# Reading an antibody interface with carbonic anhydrase

The target was a carbonic anhydrase from the Parcubacteria group: MKKHTCKNFIIHCIDFRFQKAHEELISKLGINYGDFDRVAVAGGAGNFEQLRTHAEISNRLHDTDTVILTIHEDCGAGAKKEDFTKAKEIANEFFSQVKLVHINLDGSIEEL

The starting binder was an antibody Fv: VH: QVQLVQSGAEVKKPGASVKLSCKASGYFSEFHEIHWVRQAPGQSLEWLGWIVFAEPGPQYSQKFQDRVTITRDTSARTSYMELSSLRSGDTAVYFCAREADNDAVSLLHYWGKGTLVTVSS VL: DIQMTQSPDSLAVSLGERATINCKSSQSLQLPGKDKYFLAWYQQKPGQPPKVLIYWADTLESGVPDRFSASGSGTDFTLTISSLQAADVAVYYCHQYKSKPLTFGQGTKVEIK

Predicted complex (target, then binder):
Amino acid sequence: MKKHTCKNFIIHCIDFRFQKAHEELISKLGINYGDFDRVAVAGGAGNFEQLRTHAEISNRLHDTDTVILTIHEDCGAGAKKEDFTKAKEIANEFFSQVKLVHINLDGSIEEL
Amino acid sequence: QVQLVQSGAEVKKPGASVKLSCKASGYFSEFHEIHWVRQAPGQSLEWLGWIVFAEPGPQYSQKFQDRVTITRDTSARTSYMELSSLRSGDTAVYFCAREADNDAVSLLHYWGKGTLVTVSS
Amino acid sequence: DIQMTQSPDSLAVSLGERATINCKSSQSLQLPGKDKYFLAWYQQKPGQPPKVLIYWADTLESGVPDRFSASGSGTDFTLTISSLQAADVAVYYCHQYKSKPLTFGQGTKVEIK
């Protein structure tokens, strides 16, 4: 059976306050439906175990090569902007390209 | 445009220390990596270590870990590299370099012009 | 640590002729599951910092003339200058960026014969 592929893997937090910002991000990056895997987990990219688990799956099954790592302000799961350093190191195991994105309480999107 | 501006040439005696600076201008994220690399006259490039402004802990090459200290001043967008217990073999040009944009790994794309450190008696 | 070995150490080539530089890594530079390799080629002229020519083993950096090309996989990589020009007189380094410590080949000095 022919392998199904897409280019992007996106991980973000479950926090309901940022649903609109997540959709705006996907549009801003020019990512189309059918061209990304999406994971929502507590802490987003700051949830290192879930990041690694799903990055491995997305890369192996769908040949994704770009990861969009998101963390938002005021994360109840404890994810912090500083977590991007380790999140990026995990991304190095699977992807050639990474985008770091911080989302503020007002919904503004900061590409790092 | 991204630029890395390094401090001026230094002349030191054996046993002294030197502290070099590297200031980033243009597009710069606190999550970008700043690496320090040296090149002795006529020799290849030798990696010394790296730092990320958002994290407190630099990492060092094992060869240099006892003598090198890499720090940063986030508000000044400046990394510093200090090398102690200098010897004649430390005579080299010391570069700072920054990773490429959106690269998942440490491709050193932006380079400072380098700082010559001469160690002589 | 990943060791990088270049050959030759120096190379004299007539203007307009082909120059070939080889690089070998002590470990695979492959991004697992991809046909991509954490291998770059740098050009360095006297008094200047290194300049990226090629990354991911075979991708030309923007603004680099197409007389430069590169290939390779696993542990064996090649940089080719198809028609050497005076501006290409430099030292060339292969560089792995798969793992820290970041390491470089010893360099290949290219001169006009």

Binder residues are marked HC (heavy chain) or LC (light chain), and unmarked residues belong to the target. Numbering runs sequentially along each chain rather than following an antibody scheme.

The site ran from the loop at D63 to D65, across the helical stretch from K81 to F94, to the loop at F95 and S96, the strand carrying V98 and L100, and the last residue, L112. In the starting model, the heavy chain covered the side around F84 and K88, and the light chain covered the side around D65 and F94.

All structures and binding effects described here were computed, and none was measured. Each round tested one or two substitutions on the template, meaning the best design up to that point.

## Contacts from CDR-H1, CDR-H2 and CDR-L1

In round 1, HC A54→P together with LC L31→T was predicted to weaken binding sharply. HC A54 had only grazed E82, whereas LC L31 had rested against F94, F95 and S96. The variant could not be placed reliably on the target. Proline may have strained CDR-H2, or the smaller, more polar threonine may have covered the phenylalanines poorly, but the pairing left the cause open.

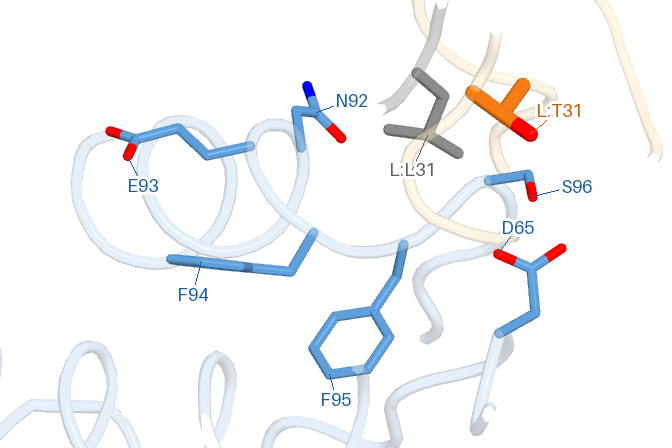
LC L31→T near target F94, F95 and S96, with the old side chain gray, the new one orange and target residues blue. In every panel, a dashed line is a polar contact in that particular model; the text goes by what most predictions agree on, which may be fewer bonds.

Round 2 introduced HC S29→W, and the result was a predicted decline in binding. The serine had made only glancing contact with L112, and the tryptophan variant had no dependable bound structure. There may have been too little room for a large ring at this edge of CDR-H1.

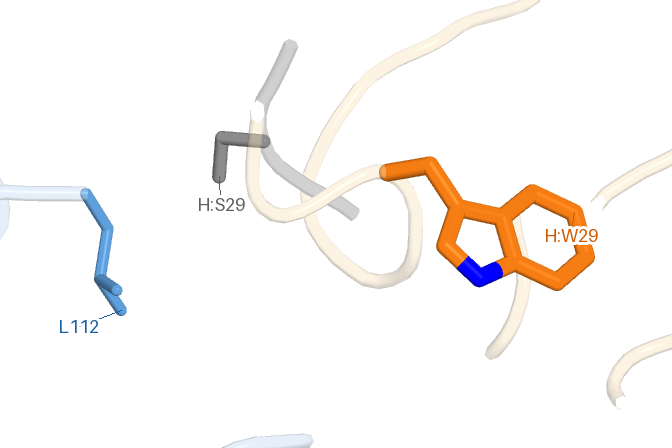
HC S29→W beside target L112.

Carrying HC F31→I and LC L31→F in round 3, the binder was expected to bind worse than the template. HC F31 had nestled against K81, F84, L100 and L112, and isoleucine kept the hydrophobic partners but lost K81. The new LC phenylalanine held the leucine's contacts and added E93.

Nearby, LC K34 traded its hydrogen bonds to N59 and the D63 and T64 backbone for a salt bridge with D65. HC Y27 gained packing on L112, while HC E30 came close to the like charge of E82. Several of these shifts could have been costly, and neither substitution could be singled out.

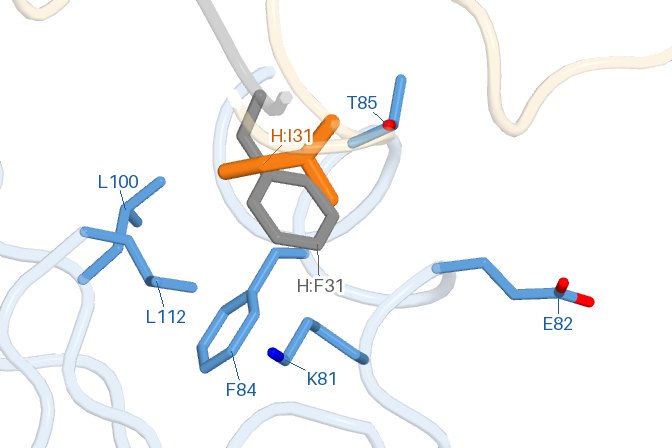
HC F31→I among target K81, F84, L100 and L112.

With HC Y27→H and HC E55→L in round 4, the binder appeared in the model to bind much less tightly. HC Y27 had hydrogen-bonded to the L112 backbone, and HC E55 had lain against T85. Histidine has a shorter reach than tyrosine, and leucine puts a nonpolar group where a charge had been. Either could have mattered, and no trustworthy pose emerged to distinguish them.

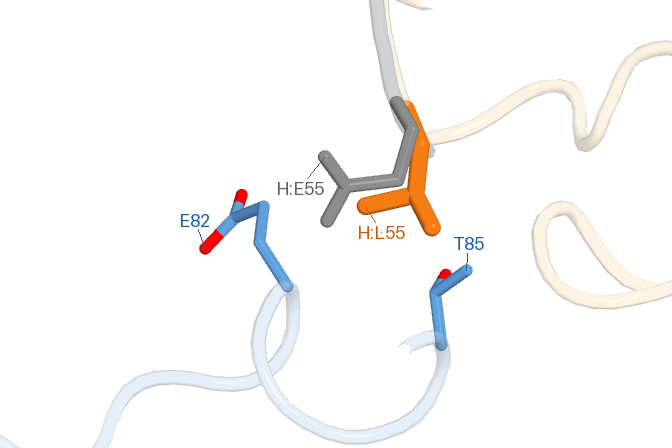
HC E55→L near target E82 and T85, with the variant laid onto the earlier design's pose.

In round 5, LC L31→D made predicted binding far weaker. The leucine had covered F94, F95 and S96, and with aspartate the model found no convincing way to dock. A carboxylate is costly to strip of water, and this largely nonpolar patch probably offered little in return.

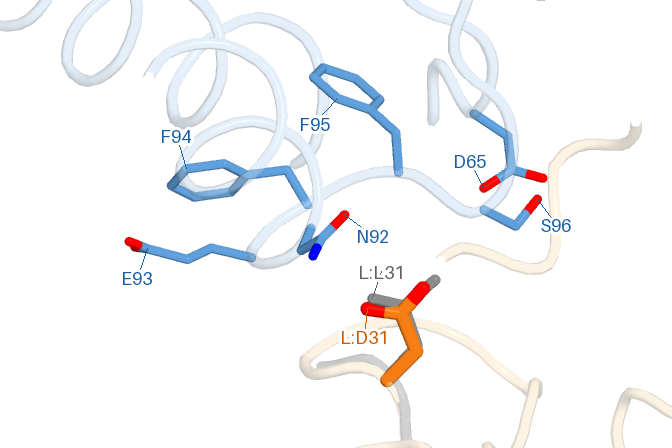
LC L31→D near target F94, F95 and S96, with the variant laid onto the earlier design's pose.

In round 6, the LC K34→F variant's affinity was estimated to be far lower than the template's. The lysine had lain along D65 and hydrogen-bonded to N59 and the backbone of D63 and T64. Phenylalanine can neither donate those bonds nor complement an acidic loop, which may explain why the variant had no reliable pose. The starting design remained the template.

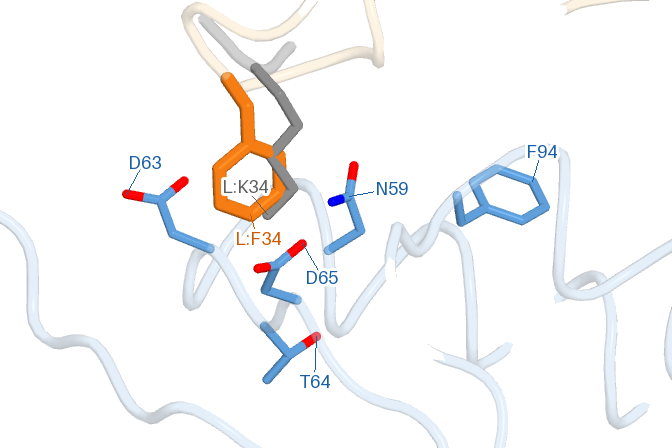
LC K34→F beside target N59, D63, T64 and D65.

## CDR-H3 and the neighboring CDR-H1

In round 7, HC D103→N was predicted to improve binding. The aspartate had only brushed K88, S96 and V98. Asparagine settled against K88 and L100 and hydrogen-bonded to the L112 backbone, although LC K34 lost its bond to D63.

The two side chains are nearly the same size, but the amide is neutral and can donate a hydrogen bond. That probably suited a spot bordered by a leucine and backbone oxygens. This variant became the template.

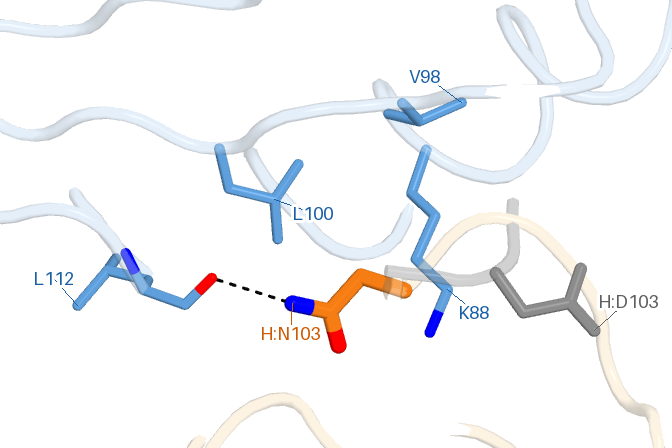
HC D103→N among target K88, V98, L100 and L112, with the old binder laid onto the new pose.

Introducing HC V105→I in round 8 brought essentially no shift in predicted binding. In this template the valine only skimmed N92, and isoleucine did the same, so the extra carbon apparently found nothing to grip. A backbone hydrogen bond from LC P32 to N59 disappeared without evident cost. The valine was kept.

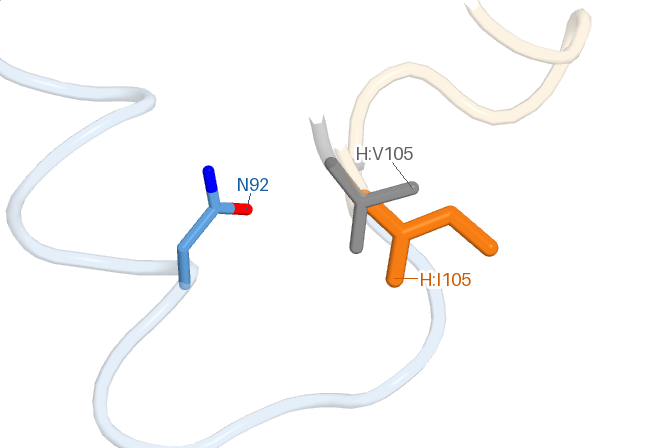
HC V105→I beside target N92.

Carrying HC F31→R in round 9, the binder was computed to bind worse than the template. Arginine retained the packing on F84, L100 and L112 and added a hydrogen bond to T85, but lost K81. HC E55 moved from T85 to E82, HC W50 came against T85, and the salt bridge between HC E99 and K88 was lost.

The new hydrogen bond seemed a poor trade for an aromatic ring in a hydrophobic pocket, especially with a positive charge now near target lysines. The substitution was dropped.

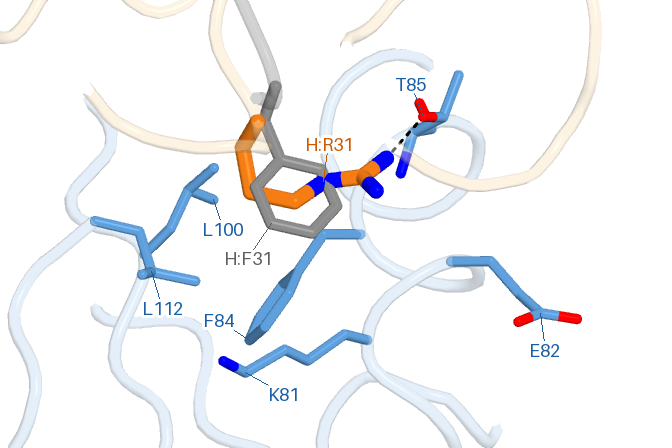
HC F31→R among target K81, F84, T85, L100 and L112.

With HC S29→Y in round 10, the modelled binder appeared to hold the target far less tightly. Where serine had just reached L112, tyrosine left the complex without a well-defined pose. Together with the tryptophan in round 2, this suggested that the position did not accommodate bulky aromatics.

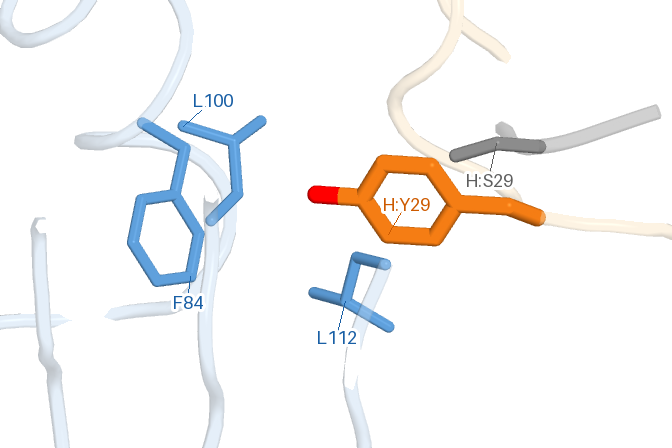
HC S29→Y near target F84, L100 and L112.

In round 11, HC N102→D left predicted binding about the same. The template's asparagine lightly touched S96, Q97 and V98, and aspartate lightly touched only Q97 and V98. An amide for acid exchange had mattered next door at HC 103, but this side chain was probably too loosely engaged for charge to count. The template was unchanged.

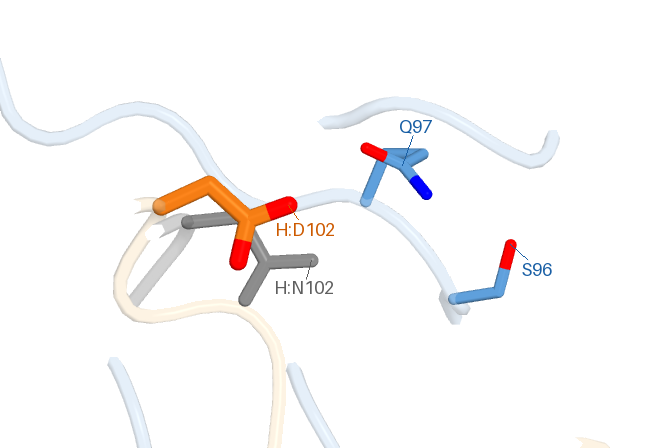
HC N102→D near target S96 and Q97.

In round 12, the HC V105→H variant's affinity was estimated to be higher than the template's. Valine had scarcely met N92, whereas histidine packed against N92 and S96 and hydrogen-bonded to the F95 backbone. Its polar ring could engage this surface in a way the isoleucine of round 8 could not, which likely explained the difference.

Elsewhere, HC S29 gained packing on L112 and LC K34 formed a salt bridge with D65. LC L31 slipped off F94 and F95, and LC P32 lost its backbone bond to N59. The histidine joined HC N103 in the template.

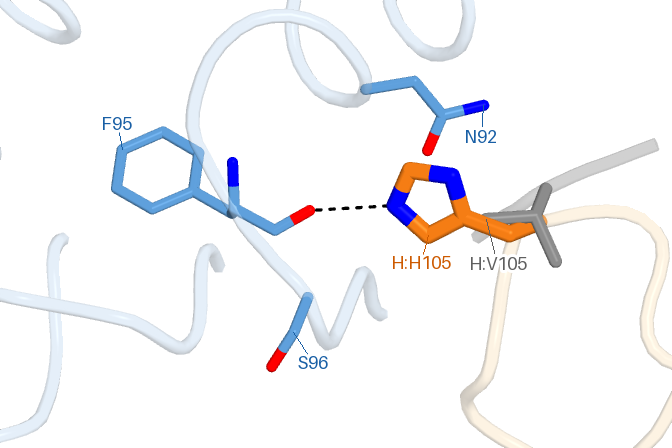
HC V105→H beside target N92, F95 and S96.

## The CDR1 loops of both chains

In round 13, HC F31→Y with LC K34→I was predicted to weaken binding greatly. Tyrosine preserved the phenylalanine's packing and added hydrogen bonds to the K81 backbone and, through its own backbone, to K88. Isoleucine gave up the lysine's bonds to N59 and T64 and its salt bridge with D65, and leaned on F94 and F95 instead.

New backbone hydrogen bonds also formed at T85 and N59, while HC S29 lost its packing on L112. Given round 6, losing the lysine was the likelier cause, although the tyrosine was never tested alone. Neither substitution was kept.

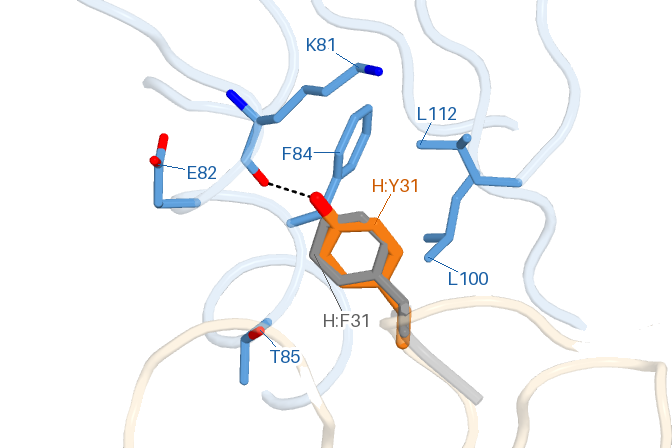
HC F31→Y among target K81, F84, L100 and L112.

Round 14 introduced LC P32→R and LC G33→N, and predicted binding improved. Neither original residue had held a steady contact in the template. Arginine packed on E93 and F94 and formed a salt bridge with E93, while its backbone hydrogen-bonded to N59 and the E93 backbone. Asparagine also hydrogen-bonded to N59.

LC L31 returned to F94 and F95, and HC H105 added a bond to the S96 backbone. LC K34 lost its N59 bond and D65 salt bridge, and HC S29 eased off L112. The gain plausibly came from giving N59 and the acidic E93 complementary partners, though the credit could not be divided. Both substitutions entered the template.

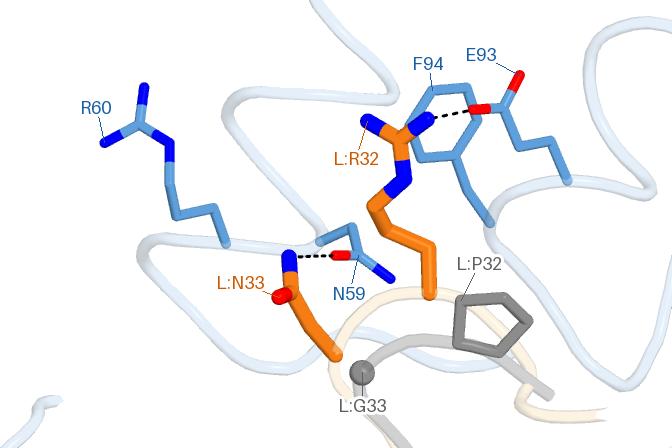
LC P32→R and LC G33→N near target N59, R60, E93 and F94.

Carrying LC L31→I in round 15, the binder was predicted to bind worse than the template. Both isomers packed on F94, F95 and S96, so the contacts did not explain the loss. Branching closer to the backbone may have fitted the loop less well. The leucine stayed.

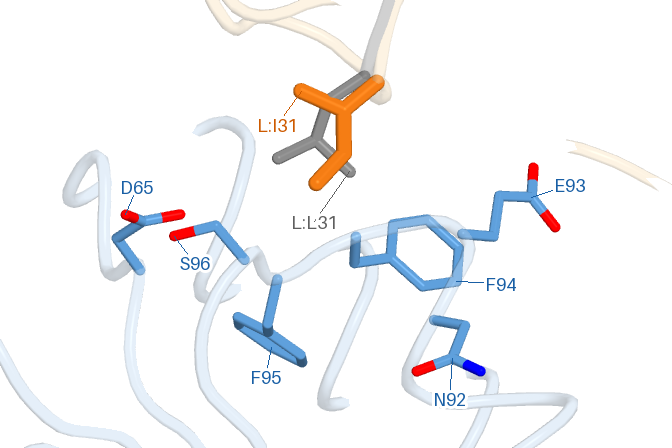
LC L31→I near target F94, F95 and S96.

## The assembled interface

The best design came from round 14 and carried HC D103→N, HC V105→H, LC P32→R and LC G33→N. It was predicted to bind far better than the starting Fv, with a confidently modelled interface.

Its sequences were: VH: QVQLVQSGAEVKKPGASVKLSCKASGYFSEFHEIHWVRQAPGQSLEWLGWIVFAEPGPQYSQKFQDRVTITRDTSARTSYMELSSLRSGDTAVYFCAREADNNAHSLLHYWGKGTLVTVSS VL: DIQMTQSPDSLAVSLGERATINCKSSQSLQLRNKDKYFLAWYQQKPGQPPKVLIYWADTLESGVPDRFSASGSGTDFTLTISSLQAADVAVYYCHQYKSKPLTFGQGTKVEIK

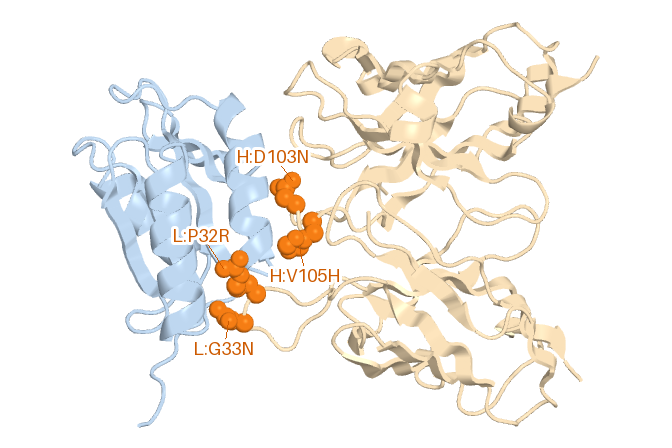
The whole final complex, with the target pale blue, the binder pale orange and side chains that differ from the start shown as orange spheres.

## What this target wants from a binder

The predictions favored nonpolar side chains on the hydrophobic patches: phenylalanine at HC 31 against K81, F84, L100 and L112, and leucine at LC 31 against F94 and F95. In CDR-H3 they favored polar groups that could reach target backbone, with asparagine at HC 103 for L112 and histidine at HC 105 for F95 and S96.

Along CDR-L1, they favored arginine at LC 32 for E93 paired with asparagine at LC 33 for N59, and lysine at LC 34, which ended in a salt bridge with D63. Salt bridges from LC K36 to D65 and from HC E33 and HC E99 to K88 also supported the final model, though those binder positions were never varied.

The predictions disfavored bulky aromatics at HC 29, charge at HC 31, LC 31 or HC 103, and hydrophobic replacements for LC K34. At LC 31, even isoleucine was a poorer choice than leucine.